# Questions put to a two-helix binder

The target is an HTH cro/C1-type domain-containing protein from Lactobacillus, a family best known for binding DNA.

Target sequence: MKNRIKELRQNRKLSQNDIAKLLGVTRQAVSLYEQGKRQLNKNNIDTLAKYFNVSALYLQGYLIAECRWCGNKFVLTSDKDKDRYFYCPFCGRSPLTFKTK

The binder is a minibinder of 81 residues.

Starting design: GIERIREILEFRRRRERRQERYVKIYPRNAKRVREEIKKSSDEEEVKELKEIVEEGARRLAAIRRRFKVKMKILEEFLREQ

Co-folded model of the target and the binder:
């Protein structure tokens, strides 16, 4: 599953080297994390999540949707699915909220 | 009246179309989440994701059962008209 490290870094106009310094790793390691070819350990996940002010789940590519009306939640693994879930699958009302934190 | 029946049928058809889309999407996403959970070593992450997926599956099944019953009742009402 694709994480959001590259997206969050680019939104803040940071280089891969800026992330490397933050984590105490090489720029090459950051590139591999962004590609999903190397997995982050928990400490690095928590560091990035705190730095970007997002949840660890959001950082790793999950998206939790919650219905304001019925309070039910469900998990998406792709932002593509946000457009498919205009209505709550449990109560049929709209809109849903999508949590980043 | 006939106009009320038409309104009920239109509401049912809109809800059926919405439910059909979500029925296809939700099980696929739940399967993907379960597969990603198998790759995770973070016990807190796994617990949170499992709770959401399993609760959602239970609620959707209950909704499908209630929807089927309501459709049957409406169809019987229409047959009696």
């Amino acid at each position: 599953m694709k994480n959001r490290i590259k997206e969050l870094r680019q939104n803040r106009k940071l280089s891969q080297n800026d992330i490397a310094k933050l984590l105490g790793v090489t720029r090459q390691a950051v590139s591999l994390y962004e590609q999903g070819k190397r997995q982050l350990n928990k400490n690095n996940i928590d560091t990035l999540a705190k730095y970007f002010n997002v949840s660890a789940l959001y950082l790793q590519g999950y998206l939790i949707a919650e219905c304001r009306w019925c309070g039910n939640k469900f998990v998406l693994t792709s932002d593509k699915d946000k457009d498919r879930y205009f209505y709550c699958p449990f109560c049929g009302r709209s809109p849903l909220t999508f949590k980043t934190k | 009246g006939i106009e009320r029946i038409r309104e009920i049928l239109e509401f049912r058809r809109r809800r059926e179309r919405r439910q059909e889309r979500y029925v296809k999407i939700y099980p696929r996403n739940a399967k993907r989440v379960r597969e990603e959970i198998k790759k995770s070593s973070d016990e807190e992450e796994v617990k949170e994701l499992k709770e959401i997926v399993e609760e959602g599956a239970r609620r959707l099944a209950a909704i499908r059962r209630r929807f089927k019953v309501k459709m049957k009742i409406l169809e019987e009402f229409l047959r009696e008209q």

How does the starting design sit? In the model, two binder helices lie against the target. The first runs past the target's Y85, Y87 and P89, with Y26 against F74, V33 against V75, and R32 in a salt bridge with D81. The second sets E45 and L49 near L57, I52 among I64, K73, F74 and V75, and R59, L60 and I63 around F90. In the loop between them, D42 pairs with the target's K42.

The structures here are computed, and so is every verdict on whether a swap helps, hurts or makes no difference; nothing was measured. Each variant is compared with the baseline, the best design so far.

## E45L

How would E45L change the binder's engagement with the target? E45, early in the second helix, rests against the target's L57 and hydrogen-bonds to Q60.

It is predicted to weaken engagement greatly. The model finds no placement for L45 that it trusts. Leucine could suit L57, but it cannot hydrogen-bond to Q60 through its side chain, which may be part of the cost. The baseline keeps E45.

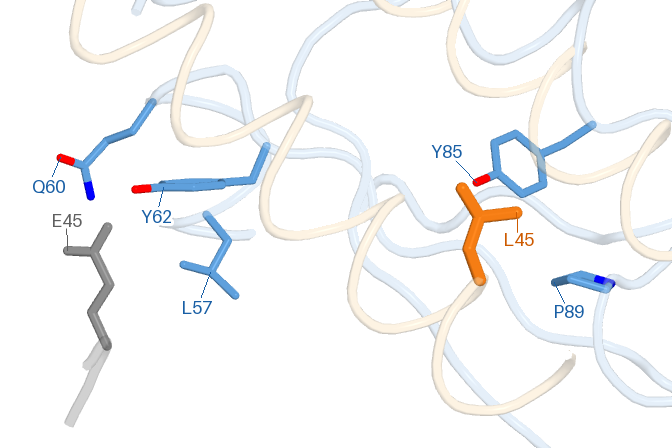
E45L, with the variant laid onto the earlier design's pose, old side chain gray, new one orange, and target residues L57, Q60, Y62, Y85 and P89 blue. Dashes in these pictures mark polar contacts in a single prediction; the text goes by what most predictions agree on, which may be fewer bonds.

## L60W

Is L60W an upgrade? L60, on the second helix, lies against the target's F90.

No, a predicted downgrade, and a plain one. W60 has no reliably modelled position, so its contacts cannot be read. Tryptophan is aromatic, as F90 is, but much bulkier than leucine, and the likely problem is room. L60 stays.

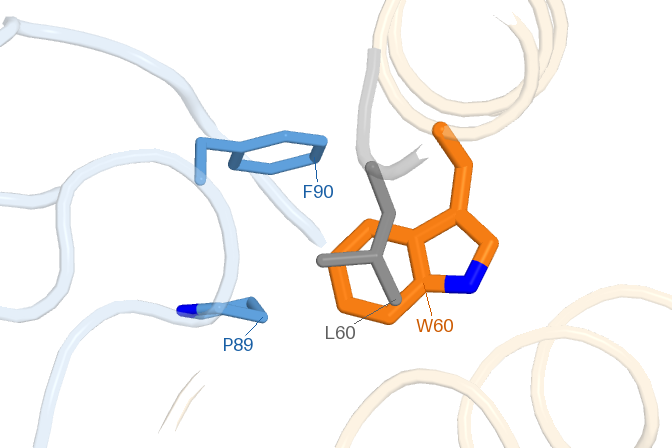
L60W beside the target's P89 and F90.

## I25L

Does I25L improve binding to the target? I25, midway along the first helix, sits against the target's Y85.

Yes, by prediction, and plainly so. L25 still covers Y85, and its backbone now hydrogen-bonds to that residue. Nearby, the binder's Q19 gains contact with G92. Leucine is as greasy as isoleucine and the same size, only branched differently, so a slightly better fit is a fair guess. L25 joins the baseline.

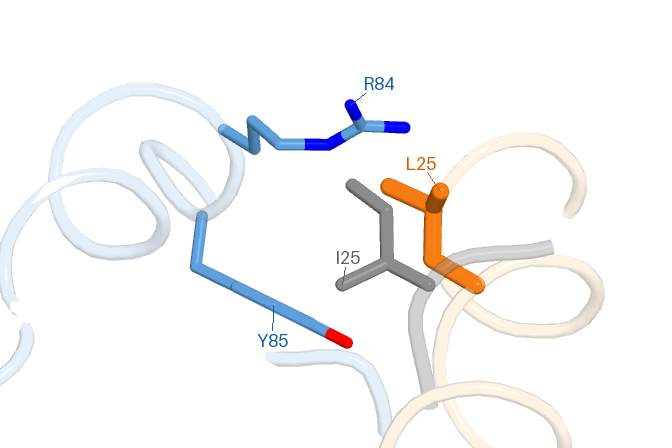
I25L beside the target's R84 and Y85.

## R15D/R18N

How would R15D/R18N change the binder's engagement with the target? Both positions are on the first helix. R15 touches the target's G92 and sits close to R93, which is also positive; R18 lies against Y87.

The pair is expected to weaken engagement greatly. Neither new side chain is placed with confidence. An acid near R93 looks sensible on charge alone, so the contacts don't explain the result, and the pair cannot show which swap is at fault. The baseline keeps both arginines.

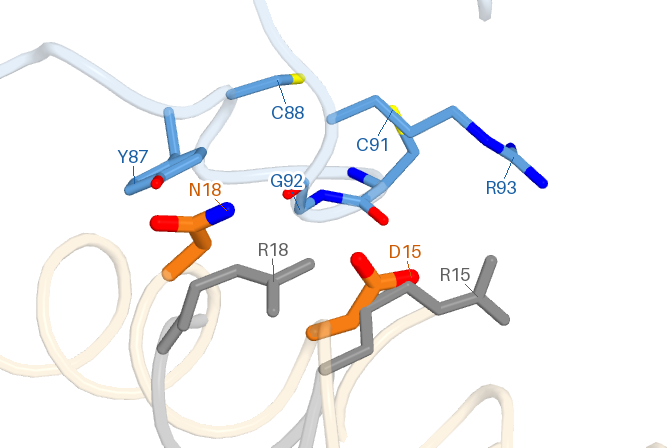
R15D/R18N, with the variant laid onto the earlier design's pose, beside the target's Y87, C88, C91, G92 and R93.

## E16R

Is E16R an upgrade? E16 is on the first helix, between R15 and R17, and has no steady contact with the target.

No, a large downgrade in the prediction. The model is unsure where R16 goes. The swap replaces a negative charge with a positive one in a stretch already crowded with arginines and not far from the target's R93, so repulsion is a plausible cause. E16 stays.

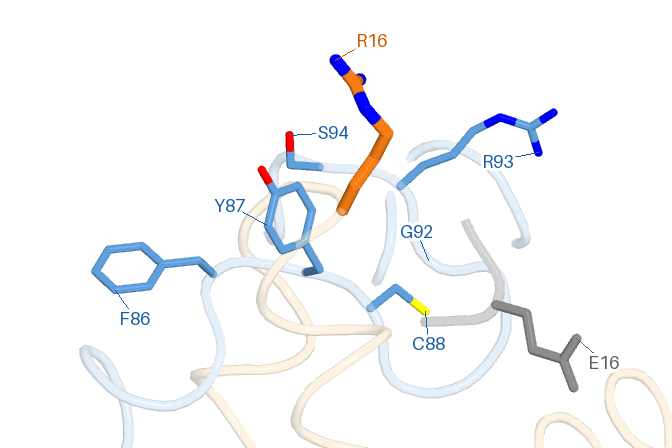
E16R, with the variant laid onto the earlier design's pose, beside the target's F86, Y87, C88, G92, R93 and S94.

## G56A

Does G56A improve binding to the target? G56, on the second helix, only grazes the target's F90.

No, it is predicted to make binding much worse. A56 gets no dependable position. Alanine adds very little bulk, and the contacts don't say why so small a change should cost so much. G56 stays.

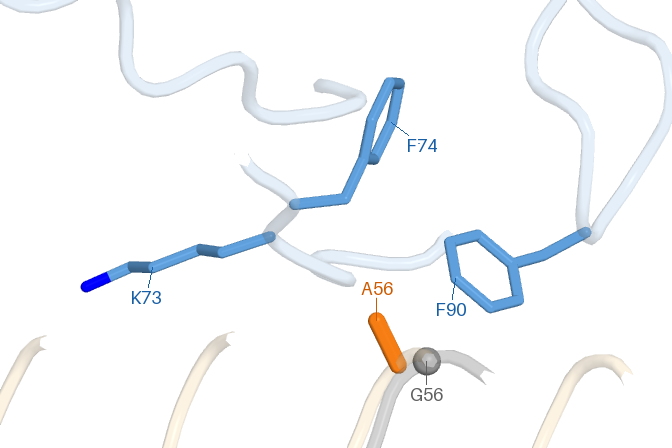
G56A beside the target's K73, F74 and F90.

## R59S

How would R59S change the binder's engagement with the target? R59, on the second helix, hydrogen-bonds to the target's N72 and lies along both N72 and F90.

It is predicted to weaken engagement greatly. S59 is not confidently placed. Serine is far shorter than arginine and probably cannot serve both neighbors at once. R59 stays.

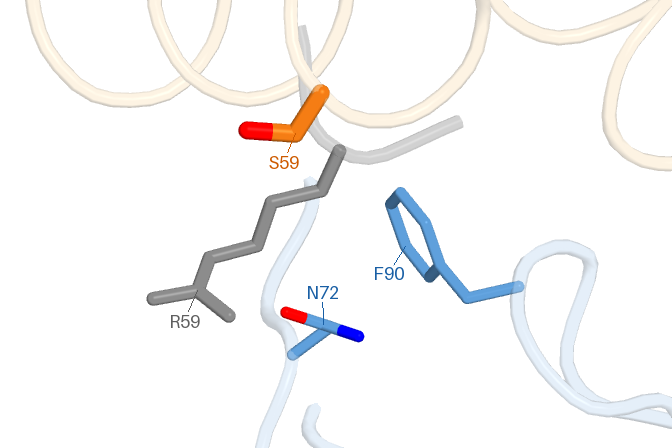
R59S, with the variant laid onto the earlier design's pose, beside the target's N72 and F90.

## R15D on its own

Is R15D an upgrade when R18 is left alone? As before, R15 touches the target's G92, with the like-charged R93 close by.

No, a large downgrade by prediction. D15 has no trusted position, so the hoped-for attraction to R93 cannot be seen, and the contacts leave the result unexplained. On this baseline, R15D is harmful even without R18N. R15 stays.

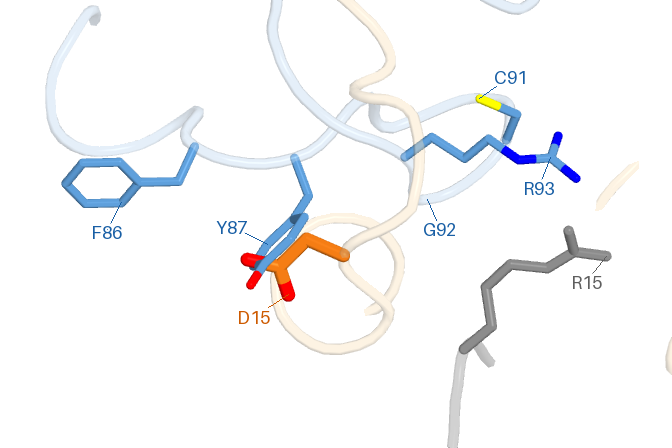
R15D, with the variant laid onto the earlier design's pose, beside the target's F86, Y87, C91, G92 and R93.

## Q19R

Does Q19R improve binding to the target? Q19, on the first helix, is busy: its side chain hydrogen-bonds to the backbone of the target's P89 and F90, and it also touches C91 and G92.

No, the prediction is much worse binding. R19 cannot be placed with confidence. Arginine is longer and charged where glutamine is neutral, and it may not fit so closely engaged a spot. Q19 stays.

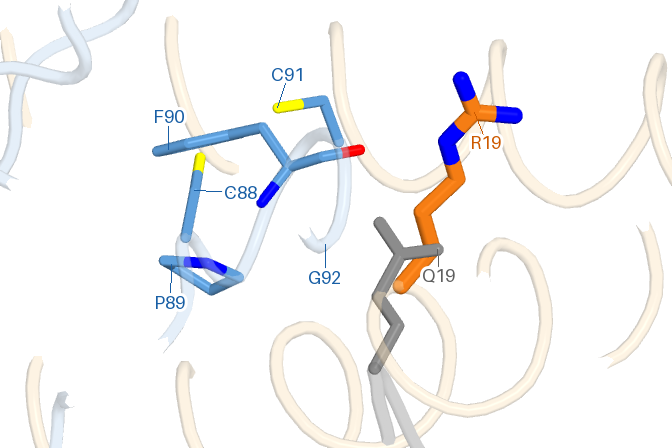
Q19R, with the variant laid onto the earlier design's pose, beside the target's C88, P89, F90, C91 and G92.

## R18N/G56A

How would R18N/G56A change the binder's engagement with the target? R18, on the first helix, lies against the target's Y87; G56, on the second, just brushes F90.

The pair is predicted to strengthen engagement greatly. N18 keeps Y87, adds G92, and its side chain hydrogen-bonds to G92's backbone. A56 now meets F74 and F90. Elsewhere, the binder's Y26 hydrogen-bonds to V75's backbone, and N29 trades its bond to that backbone for bonds to D81 and Y85. In exchange, Q19 loses G92 and L25 loses its backbone bond to Y85. Asparagine's small polar side chain seems to suit G92's backbone. G56A alone fared badly, so its benefit here appears to depend on N18; R18N has not been tried alone. Both swaps join the baseline.

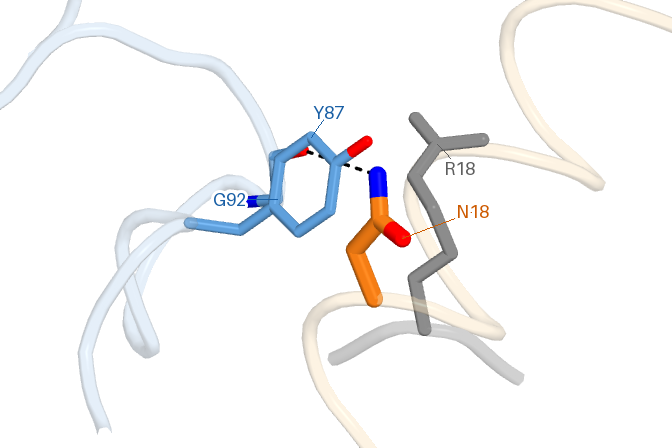
R18N beside the target's Y87 and G92.

## R15D on the new baseline

Is R15D an upgrade now that N18 and A56 are in place? R15 touches the target's G92 and R93, still with like charges close together.

Yes, a predicted upgrade, and a plain one. D15 forms a salt bridge with R93, replacing likely repulsion with attraction. The binder's L25 also reaches R84 and Y26 reaches V75, while Y22 lets go of R84. The earlier R15D/R18N variant differed from this one only in having G56 instead of A56, so the value of D15 depends on its surroundings. D15 joins the baseline.

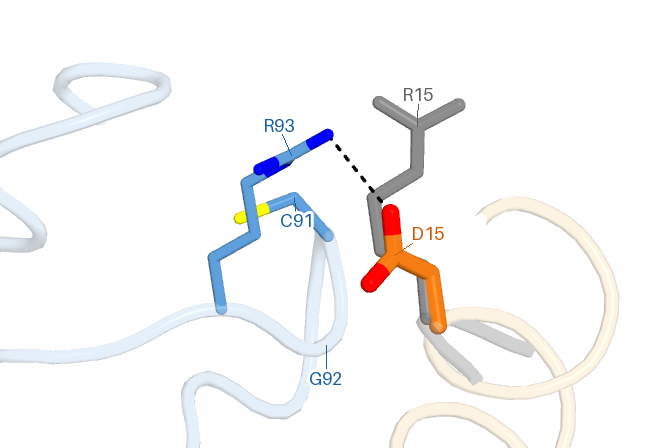
R15D beside the target's C91, G92 and R93.

## E48W/L60M

Does E48W/L60M improve binding to the target? Both residues are on the second helix. E48 comes only lightly near the target's L57 and I64, while L60 sits against P89 and F90.

No, binding is predicted to be much worse. Neither W48 nor M60 settles into a reliable position. Tryptophan's bulk at a lightly used spot may be one problem, but the two swaps cannot be separated. E48 and L60 stay.

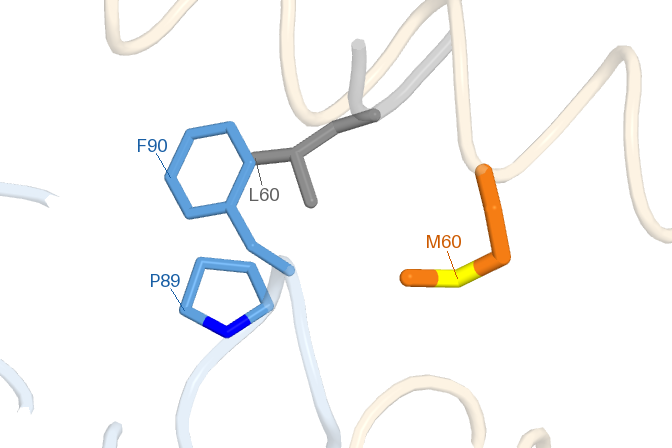
L60M beside the target's P89 and F90.

## I37A

How would I37A change the binder's engagement with the target? I37, near the end of the first helix, has only a faint contact with the target's Y62.

It is predicted to weaken engagement greatly. A37's own contact is just as faint. The binder's R32 gains a hydrogen bond to T77 and V53 gains V75, but D15 loses its salt bridge with R93 and N18 loses both Y87 and G92. Those distant losses fit the verdict, though the contacts don't show how a smaller side chain here leads to them. I37 stays.

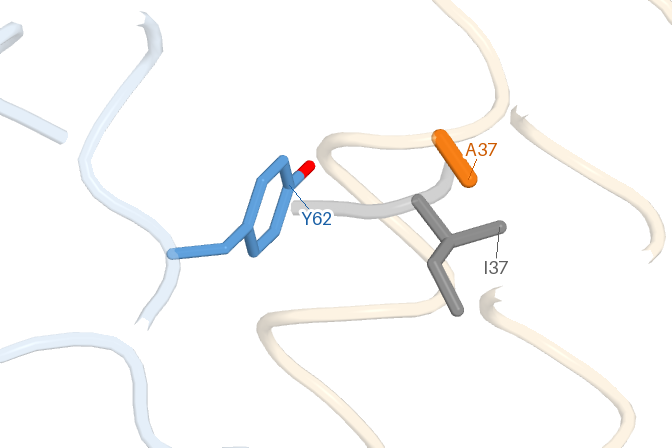
I37A beside the target's Y62.

## R59N/I63G

Is R59N/I63G an upgrade? On the second helix, R59 hydrogen-bonds to the target's N72 and lies against F90, which I63 also covers.

No, a large downgrade in the prediction. Neither replacement is confidently placed. Asparagine is shorter than arginine and glycine has no side chain to offer F90, so lost coverage is likely, with the blame shared between the two. R59 and I63 stay.

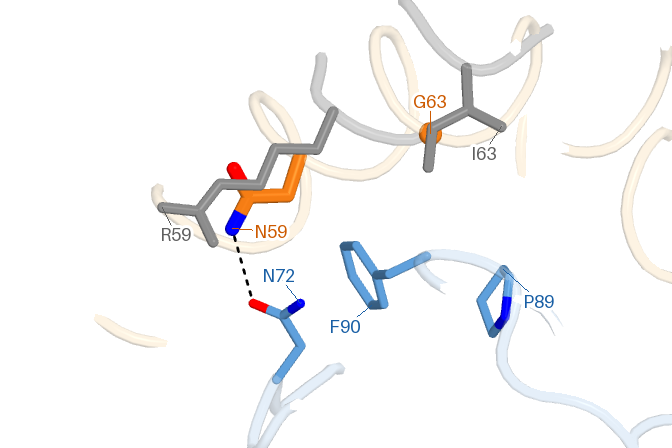
R59N/I63G beside the target's N72, P89 and F90.

## R59K

Does R59K improve binding to the target? The same R59 is at stake, with its bond to the target's N72 and its contact with F90.

No, it is predicted to make binding much worse. K59 keeps both contacts, yet the whole binder shifts. The binder's N29 gains T77, V33 gains Y62 and E36 bonds to Q60, but D15 loses R93 and N18 loses Y87 and G92. A positive charge at 59 is evidently not enough for the model; the contacts don't reveal what arginine adds. R59 stays.

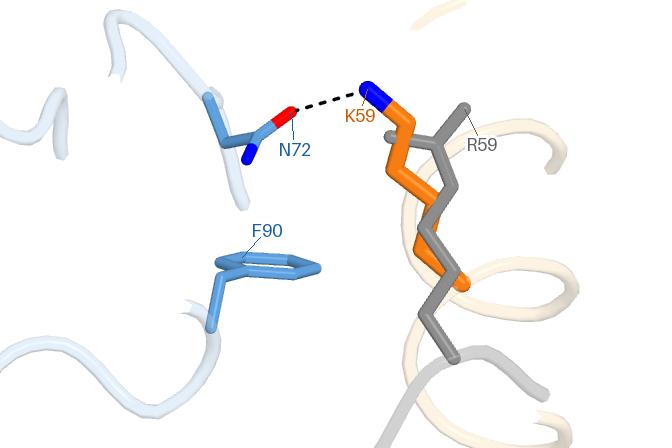
R59K beside the target's N72 and F90.

## N29D

How would N29D change the binder's engagement with the target? N29, on the first helix, touches the target's L76 and Y85 and hydrogen-bonds to D81 and Y85.

Engagement is predicted to stay about the same. D29 keeps L76 and Y85, including the bond to Y85, and gains a salt bridge with R84, but it now sits near the like-charged D81. The attraction and the repulsion may roughly cancel. The binder's Y22 also gains R84, and V33 gains L76. With no clear gain, the baseline keeps N29.

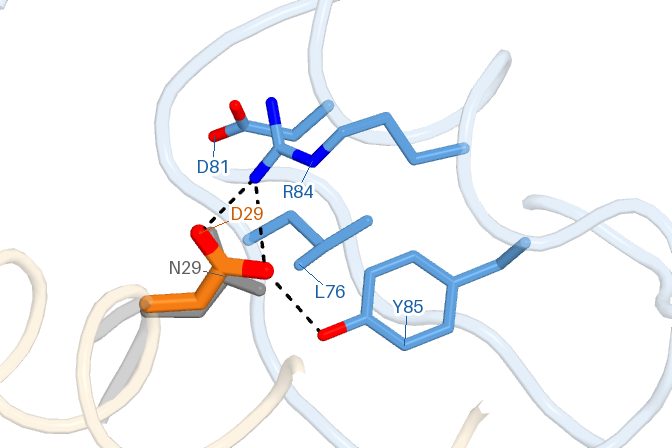
N29D beside the target's L76, D81, R84 and Y85.

## S41E

Is S41E an upgrade? S41 is in the loop between the helices and has no steady contact with the target.

No, a large predicted downgrade. E41 makes no steady contact either. The losses are elsewhere: the binder's Y26 leaves V75, and N29 drops its bonds to D81 and Y85. The swap adds another negative charge just before an acidic run, D42 to E45, which may disturb the loop. S41 stays.

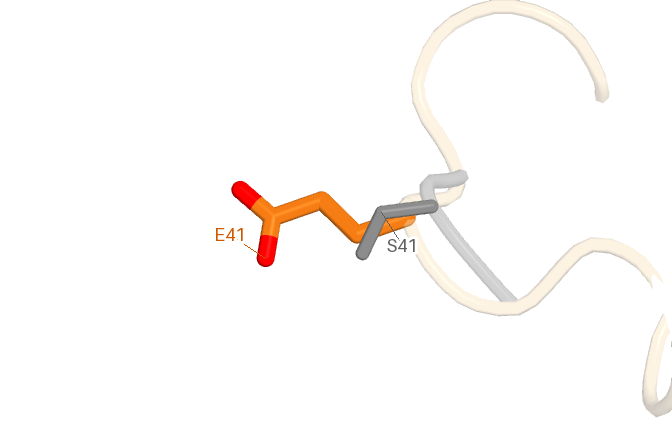
S41E in the binder's loop, with no target residue close enough to be drawn.

## R32K

Does R32K improve binding to the target? R32, on the first helix, holds a salt bridge with the target's D81.

No, the prediction is much worse binding. K32 no longer pairs with D81 and makes only slight contact with Y62 and T77. The binder's L25 also loses R84, Y26 loses V75, and N29 loses its bond to D81. Lysine has the same charge, so the likely cost is the lost pairing, not a change of charge. R32 stays.

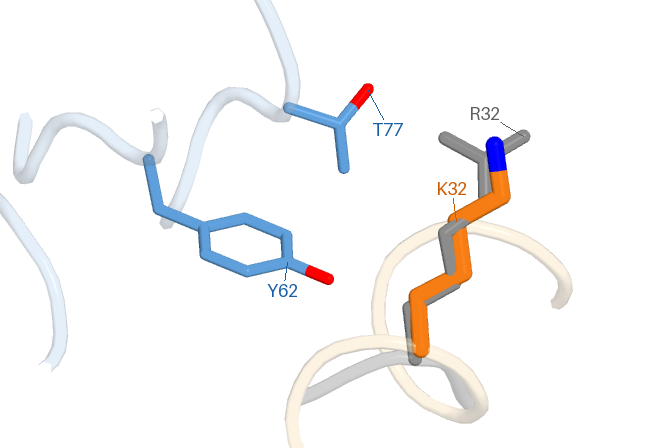
R32K, with the old binder laid onto the new pose, beside the target's Y62 and T77.

## V33L/I63F

How would V33L/I63F change the binder's engagement with the target? V33, on the first helix, sits against the target's V75 and T77; I63, on the second, covers F90.

The pair is predicted to weaken engagement greatly. Neither L33 nor F63 is placed with confidence. Both are larger than what they replace, so crowding is a reasonable guess, but the variant cannot say at which site. V33 and I63 stay.

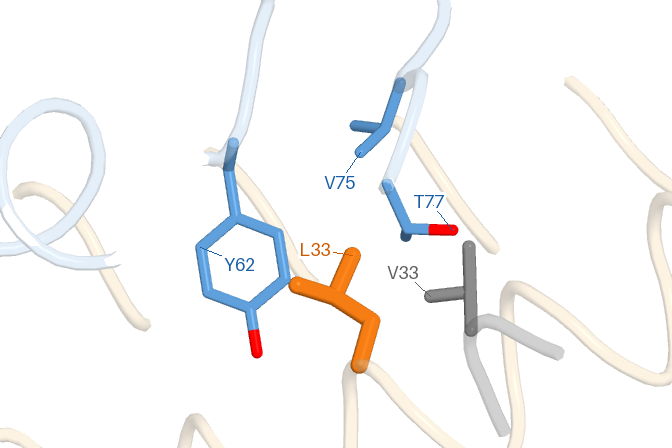
V33L beside the target's Y62, V75 and T77.

## The design that comes out ahead

Which design is the best overall? It is the baseline carrying R15D, R18N, I25L and G56A, predicted to be far better than the start.

Final design: GIERIREILEFRRRDERNQERYVKLYPRNAKRVREEIKKSSDEEEVKELKEIVEEAARRLAAIRRRFKVKMKILEEFLREQ

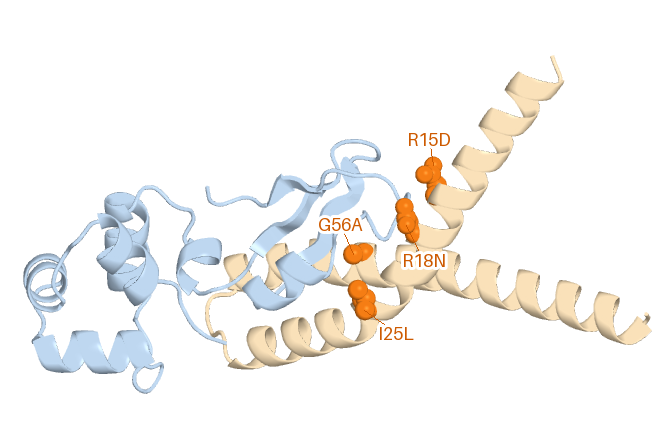
The whole final complex, with the target pale blue, the binder pale orange, and the side chains that differ from the start shown as orange spheres.

## What does this target want from a binder?

On the first helix, the predictions favor an acid at 15 to pair with the target's R93, but only once N18 and A56 are present. They favor a small polar residue at 18 for G92's backbone, tested only alongside other swaps, and a neutral glutamine at 19. Leucine at 25 suits Y85. Arginine at 32 pairs with D81, and lysine is a poor stand-in. At 29, asparagine and aspartate look equally acceptable.

On the second helix, they favor glutamate at 45 near L57 and Q60, and alanine at 56 when N18 is there. Arginine at 59 serves N72 and F90, and neither serine nor lysine replaces it. Leucine at 60 suits F90 better than tryptophan. I63 and V33 are best left alone, though they were changed only in pairs. Y22, Y26, L49 and I52 supply much of the aromatic and greasy contact in the model, but no swap tested them.

What should be avoided? The predictions disfavor extra positive charge at 16 and extra negative charge at 41, even though neither position touches the target steadily. They also warn against judging a swap once and for all: R15D and G56A each looked poor in one setting and were part of an improvement in another.